A loop methionine, within reach of several binder side chains, marked this site on a GCN5-related N-acetyltransferase from Thermaceae. Variants of a 65-residue minibinder were ranked against it, each relative to the parent sequence, meaning the best design up to that point. All structures and binding outcomes were computed, and none was measured.

Target sequence: MPVVSHLEYQPVTAADAPIVQALYQLSPTYFHLIAMEIPDLSDVEREVETLLQDERRRAYLIYAGNTPVGYLDYKVHYPEEGEATISLLLIAEPYQKRGYGTQAVADLEVLLKGQVRRLYAVVYGNNPPARRFWERQGFRYLKDGGVTLTWFAKEL

Starting binder sequence: GLELDEYAKIYIQKQERKGKTYLIVSVSKDGYVYEVGEKEITDDDKTVEIPLNLDPDDDRNIHRI

The predicted pose of the binder on its target:
Amino acid sequence: MPVVSHLEYQPVTAADAPIVQALYQLSPTYFHLIAMEIPDLSDVEREVETLLQDERRRAYLIYAGNTPVGYLDYKVHYPEEGEATISLLLIAEPYQKRGYGTQAVADLEVLLKGQVRRLYAVVYGNNPPARRFWERQGFRYLKDGGVTLTWFAKEL
Amino acid sequence: GLELDEYAKIYIQKQERKGKTYLIVSVSKDGYVYEVGEKEITDDDKTVEIPLNLDPDDDRNIHRI
Repeated sequence: MPVVSHLEYQPVTAADAPIVQALYQLSPTYFHLIAMEIPDLSDVEREVETLLQDERRRAYLIYAGNTPVGYLDYKVHYPEEGEATISLLLIAEPYQKRGYGTQAVADLEVLLKGQVRRLYAVVYGNNPPARRFWERQGFRYLKDGGVTLTWFAKEL
Repeated sequence: GLELDEYAKIYIQKQERKGKTYLIVSVSKDGYVYEVGEKEITDDDKTVEIPLNLDPDDDRNIHRI
């Protein structure tokens, strides 16, 4: 019997900044790994204002039922025309290991099929679980981006 | 390019990679983190000059929370 995760995706609006910030607060392991502070609400408000003015960016809250469980942010026509890059796929720690990340990537691929020929994902630092996640989604190592970044790619 | 105004935070981190030590310069602004510079260093370095790449669309830049 297949297990189906049904997710809803809500485009981020300015009013959603507190929800986005709450998801960051539920993700301390990621911020510890990158050795950076969790953004406060005013930082997230500015992030949302900036993303809403960039026509190439697409940002969604991910819901399981009525619960916000994650955040998806990708950029179309980047790095080149006809490509896209997942800037962040975050599933808050309490909601991990339920297939939500896998479902979100699959849904994004369906959406982008026929519009985008190649999809990228970027991993920061030494993060073997994130690398294994992208490999399981069928992404392949492409290149390092400087000292800290690893790029993965998948043809659509 | 990336504007280094009062809302930008600069992170300078020492990281070891493949037996070498690096200073990594990152800028955090508006929910993004950009790796804008890197330089290999040794214990003898007293002053380090690090060229910066402030193109927010460069492939060394990432969006993080």

## Design 1: D59E and H63M

The D59E/H63M variant was predicted to bind about as tightly as the parent sequence. Binder Glu59 kept the salt bridge to target Lys143 but lost a backbone hydrogen bond to Trp151. Binder Met63 lay against target Tyr124 and Leu149, whereas histidine had only grazed Ser87. Neither replacement was retained.

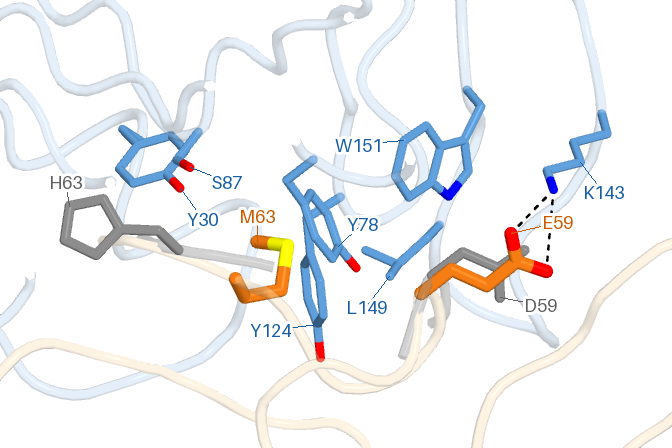
D59E and H63M, with old side chains in gray, new ones in orange and target residues, including Tyr124, Lys143 and Trp151, in blue. The close-ups each come from a single predicted structure, whose polar contacts are dashed; a bond that most other predictions lack is treated as absent in the text.

## Design 2: Q13R and K29W

For Q13R with K29W, predicted binding deteriorated, and the pair was dropped. Binder Gln13 had hydrogen-bonded to the target backbone at Ile34 and Ala35, while binder Lys29 had no stable contact. Losing those bonds may have mattered, but the variant could not be placed reliably, and neither replacement was tested alone.

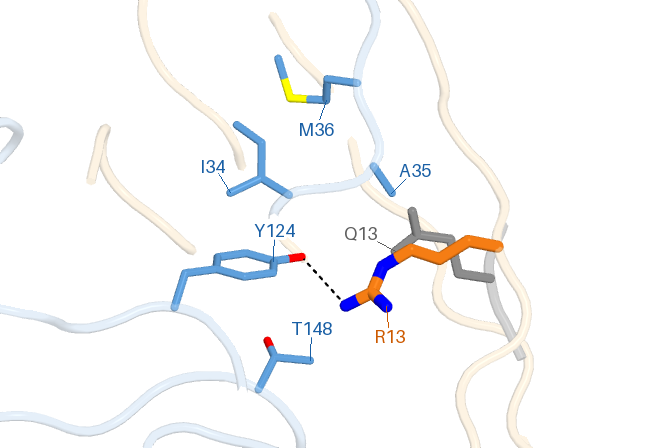
Q13R with target Ile34, Ala35 and Met36.

## Design 3: D59E and R64P

D59E with R64P left the computed affinity essentially unchanged. Binder Glu59 again kept its salt bridge and gave up the hydrogen bond to target Trp151. Binder Pro64, replacing a scarcely engaged arginine, met target Tyr124 and hydrogen-bonded through its backbone to Tyr30. The parent sequence stood.

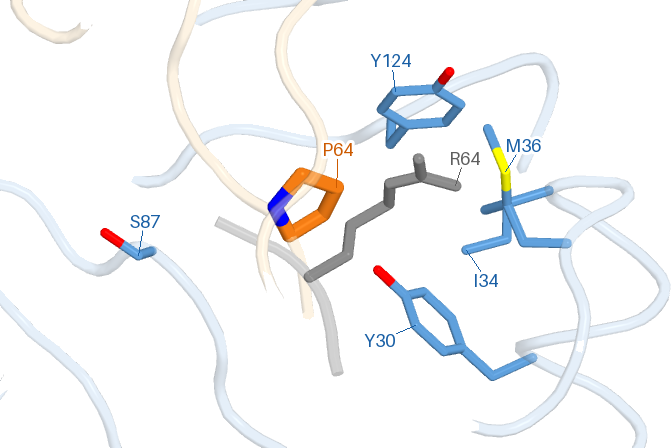
R64P with target Tyr30 and Tyr124.

## Design 4: L4I and Q15M

With L4I and Q15M in place, predicted binding was far stronger, and both were carried forward. Binder Met15 settled against target Tyr124 and Thr148, which glutamine had only brushed, while binder residue 4 made no lasting contact in either form. A flexible, nonpolar side chain suits an aromatic ring and a threonine methyl, so Met15 was the likelier contributor, although it was not isolated. The gain came despite binder Asp57 losing its salt bridges to target Arg56 and Lys75.

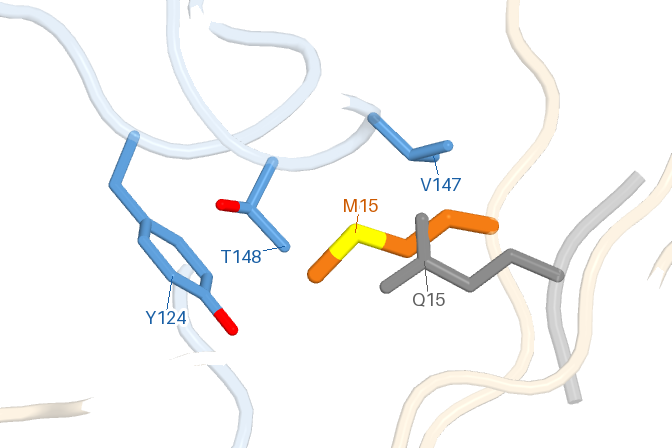
Q15M with target Tyr124, Val147 and Thr148.

## Design 5: H63A

According to the model, H63A left binding unaffected, and it was not kept. Binder His63 had rested against target Tyr78, Leu149 and Trp151, whereas alanine met Val122. The imidazole ring thus appeared dispensable.

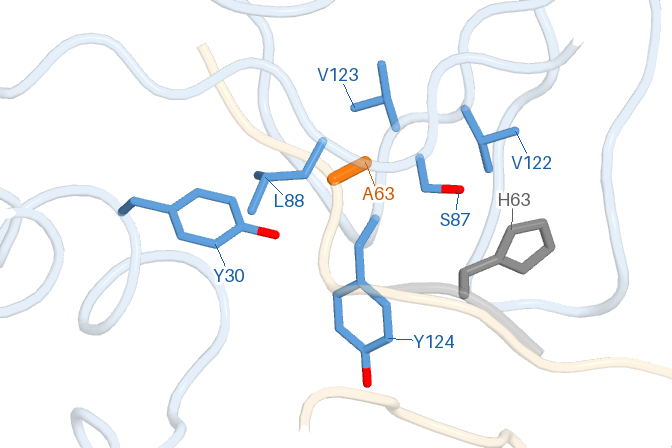
H63A with target Ser87, Val122 and Tyr124, the old binder overlaid on the new pose.

## Design 6: Y22H and V33I

The Y22H/V33I complex was predicted to be about as tight as that of the parent sequence. Either ring at binder position 22 contacted target Val147. Binder Ile33 kept the contact with target Met36 and added Tyr124, while binder Ile65 lost touch with target Ile34 and Met36. The pair was set aside.

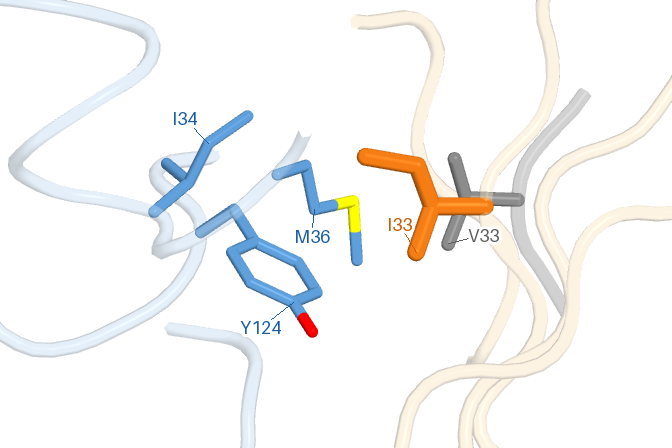
V33I with target Ile34, Met36 and Tyr124.

## Design 7: Y11E

For Y11E, predicted binding deteriorated sharply, and the replacement was discarded. Binder Tyr11 had lain against target Met36 and hydrogen-bonded to the Glu37 backbone; glutamate kept only the Met36 contact. Binder Lys9 also lost its salt bridge to target Glu37, and binder Gln13 its bonds to the target backbone at Ile34 and Ala35. A carboxylate near target Glu37, in place of a ring suited to methionine, plausibly unsettled this whole network.

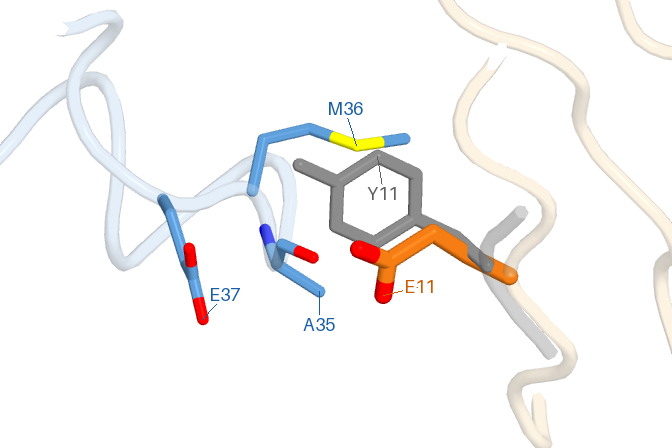
Y11E with target Ala35, Met36 and Glu37.

## Design 8: S26W

S26W brought a decline in computed affinity and was not retained. Binder Ser26 had only skimmed target Met36 and Tyr124, whereas tryptophan pressed against Tyr124 and Thr148 and hydrogen-bonded to the former. However, binder Lys9 and Tyr11 lost their bonds to target Glu37, and binder Gln13 exchanged its bond to target Ile34 for one to Leu33. The bulky indole may have displaced the neighbouring strand.

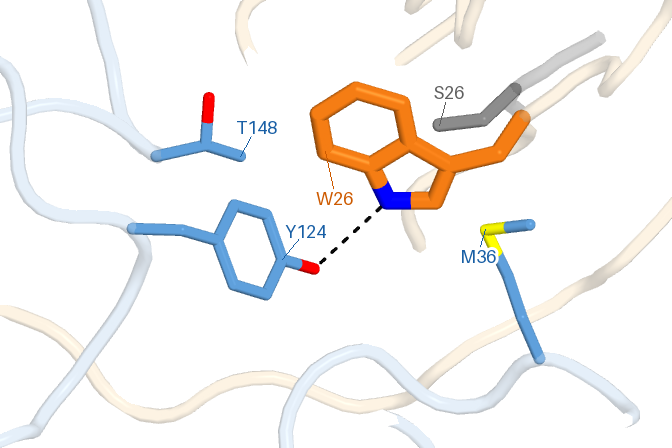
S26W with target Met36, Tyr124 and Thr148.

## Design 9: S26V

With S26V in place, modelled binding was stronger, and valine entered the parent sequence. Like serine, binder Val26 lightly touched target Met36 and Tyr124, and it also reached Thr148. These contacts explained little, but a small nonpolar group may have suited the space without the disruption seen with tryptophan.

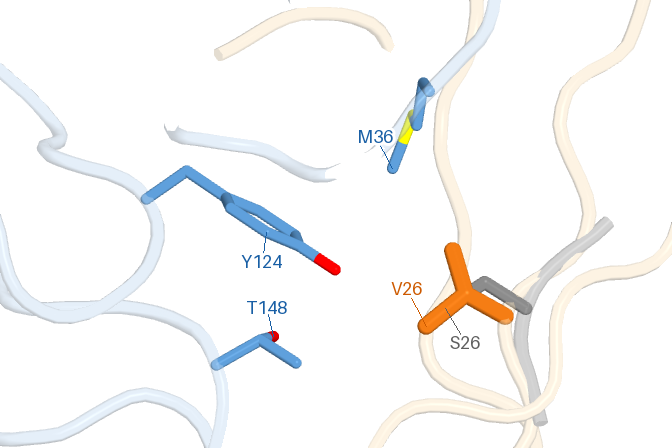
S26V with target Met36, Tyr124 and Thr148.

## Design 10: I24A and D43P

In the model, I24A with D43P increased binding, and both were carried forward. Binder Ala24 only grazed target Val147 and Thr148, where isoleucine had made firm contact, and binder position 43 had no steady partner before or after. Binder Tyr32 gained a hydrogen bond to target Asp54. Relief of crowding or a stiffer binder loop could have contributed, but the contacts did not settle the cause.

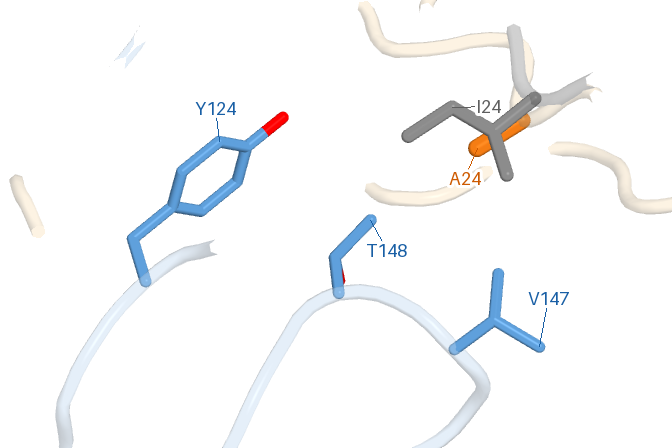
I24A with target Tyr124, Val147 and Thr148.

## Design 11: R17H and E35D

The R17H/E35D variant was expected to bind about as tightly as the parent sequence. Binder His17 replaced arginine's salt bridge to target Asp144 with a hydrogen bond and lost the bonds to Val147 and Thr150. The shorter binder Asp35 still bonded to target Thr148 but no longer to the backbone. These polar losses had no evident net cost, and the parent sequence stood.

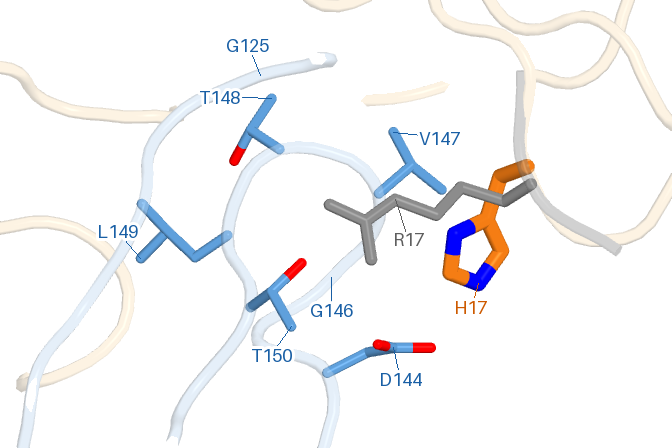
R17H with target Asp144, Val147 and Thr150.

## Design 12: D30T and H63T

For D30T with H63T, predicted binding held steady, and neither was kept. Binder residue 30 traded a salt bridge with target Arg46 for contact with Thr50. Binder residue 63 lost its contact with target Arg57 and its hydrogen bond to Lys75, suggesting that these interactions were peripheral.

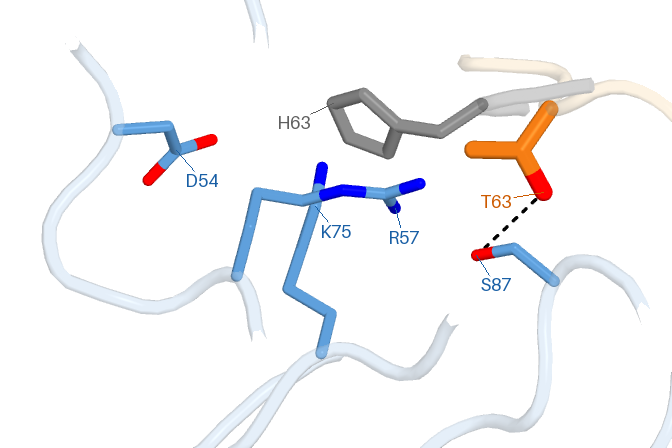
H63T with target Arg57, Lys75 and Ser87.

## Design 13: I62V

I62V produced no clear shift in computed affinity and was set aside. Binder Ile62 had nestled against target Val122, Leu149 and Trp151, whereas valine merely brushed Tyr78. The contacts did not explain why this hydrophobic loss was tolerated.

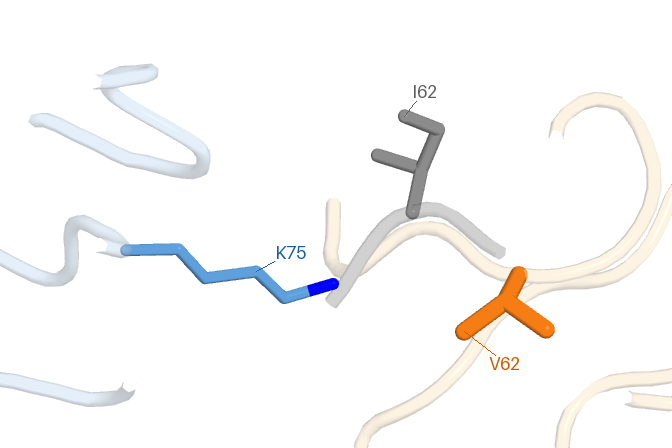
I62V with target Lys75, the old binder overlaid on the new pose.

## Design 14: Y11R

With Y11R in place, predicted binding was weaker, so tyrosine stayed. Binder Arg11 hydrogen-bonded to target Tyr124 and the Ile34 and Ala35 backbone but gave up tyrosine's contacts with Met36 and Glu37. Binder Gln13 lost its own bonds to that backbone, and binder Lys9 its bridge to target Glu37. Since both charges fared poorly here, loss of the phenol ring was a likelier common cause than repulsion.

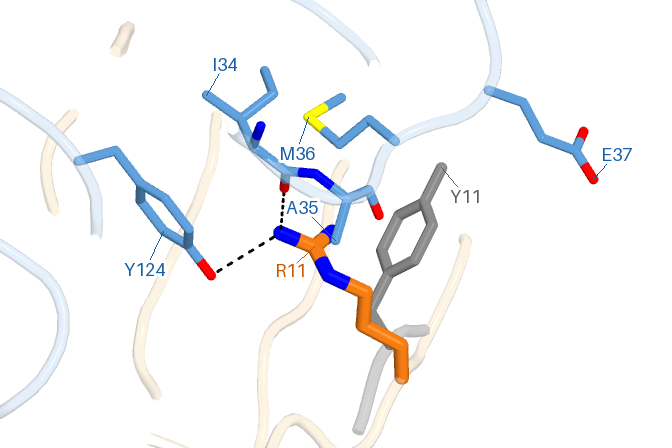
Y11R with target Ile34, Ala35, Met36, Glu37 and Tyr124.

## Design 15: Y7N

According to the model, Y7N made no appreciable difference to binding, and it was not adopted. Binder Asn7 leaned on target Arg46 as tyrosine had, so this loop contact apparently needed no aromatic ring.

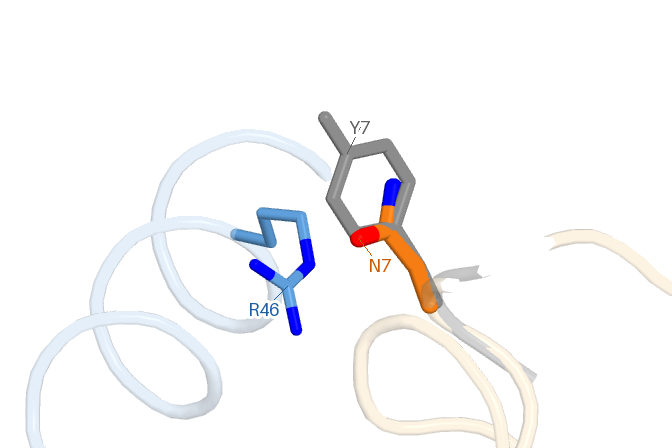
Y7N with target Arg46.

## Design 16: Y32A and V33A

The Y32A/V33A variant was predicted to bind about as well as the parent sequence. Binder Ala32 lost tyrosine's contact with target Thr50 and its hydrogen bond to Asp54. Binder Ala33 only grazed target Met36, where valine had engaged both Met36 and Tyr124. New contacts from binder Arg64 to target Arg57 and Tyr71 may have compensated, although the former brought like charges together. Neither replacement was kept.

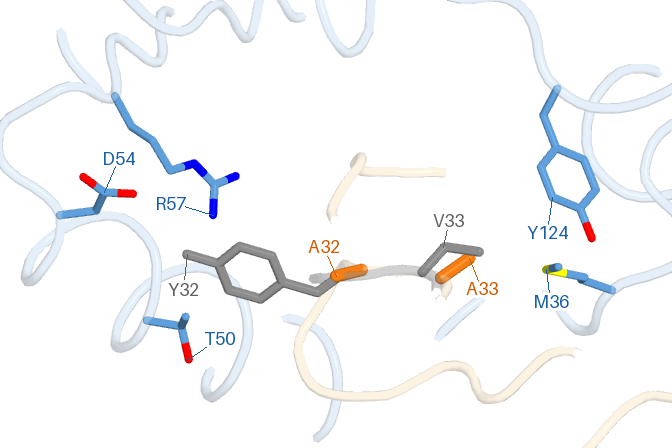
Y32A and V33A with target Met36, Thr50, Asp54 and Tyr124.

## Design 17: R17K and D59E

For R17K with D59E, predicted binding remained about the same, and the pair was not adopted. Binder Lys17 preserved the salt bridge to target Asp144 and the hydrogen bond to Thr150, as might be expected of another long cation. Binder Glu59 exchanged a backbone hydrogen bond to target Tyr78 for simple contact and formed a salt bridge with Arg56.

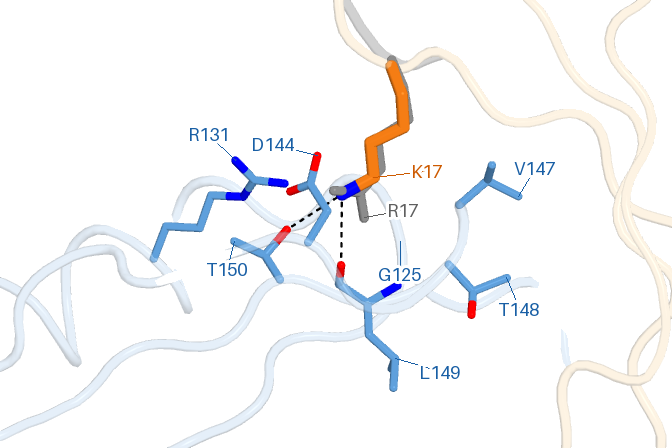
R17K with target Arg131, Asp144 and Thr150.

## Final design and target preferences

The best design was design 10, which carried L4I, Q15M, I24A, S26V and D43P. It was predicted to bind far better than the starting sequence, with a confidently modelled interface.

Final binder sequence: GLEIDEYAKIYIQKMERKGKTYLAVVVSKDGYVYEVGEKEITPDDKTVEIPLNLDPDDDRNIHRI

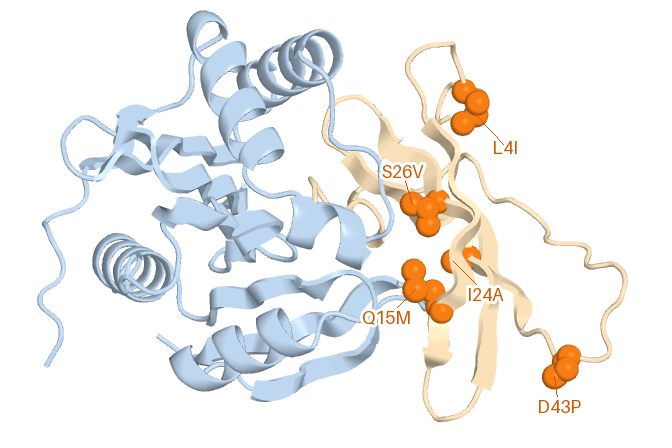
The final complex, with the target in pale blue, the binder in pale orange and side chains differing from the start as orange spheres.

The predictions favored a binder whose first strand engaged two target loops. At one, binder Tyr11 covered target Met36 and bonded to the Glu37 backbone, flanked by the salt bridges of binder Lys9 and the hydrogen bonds of binder Gln13. At the other, binder Met15 offered a nonpolar surface to target Val147 and Thr148 and to nearby Tyr124. Small nonpolar residues were favored on the binder's second strand, namely Val26 and probably Ala24. The evidence for binder positions 13, 15 and 24 came from paired replacements, and that for Lys9 from contacts alone.

Binder positions 7, 17, 22, 30, 32, 33, 35, 59 and 62 to 64 tolerated the replacements tried. The predictions argued against a charged residue at binder position 11 and a bulky one at 26, both of which disturbed the bonds to target residues 34 to 37, even where they added new contacts.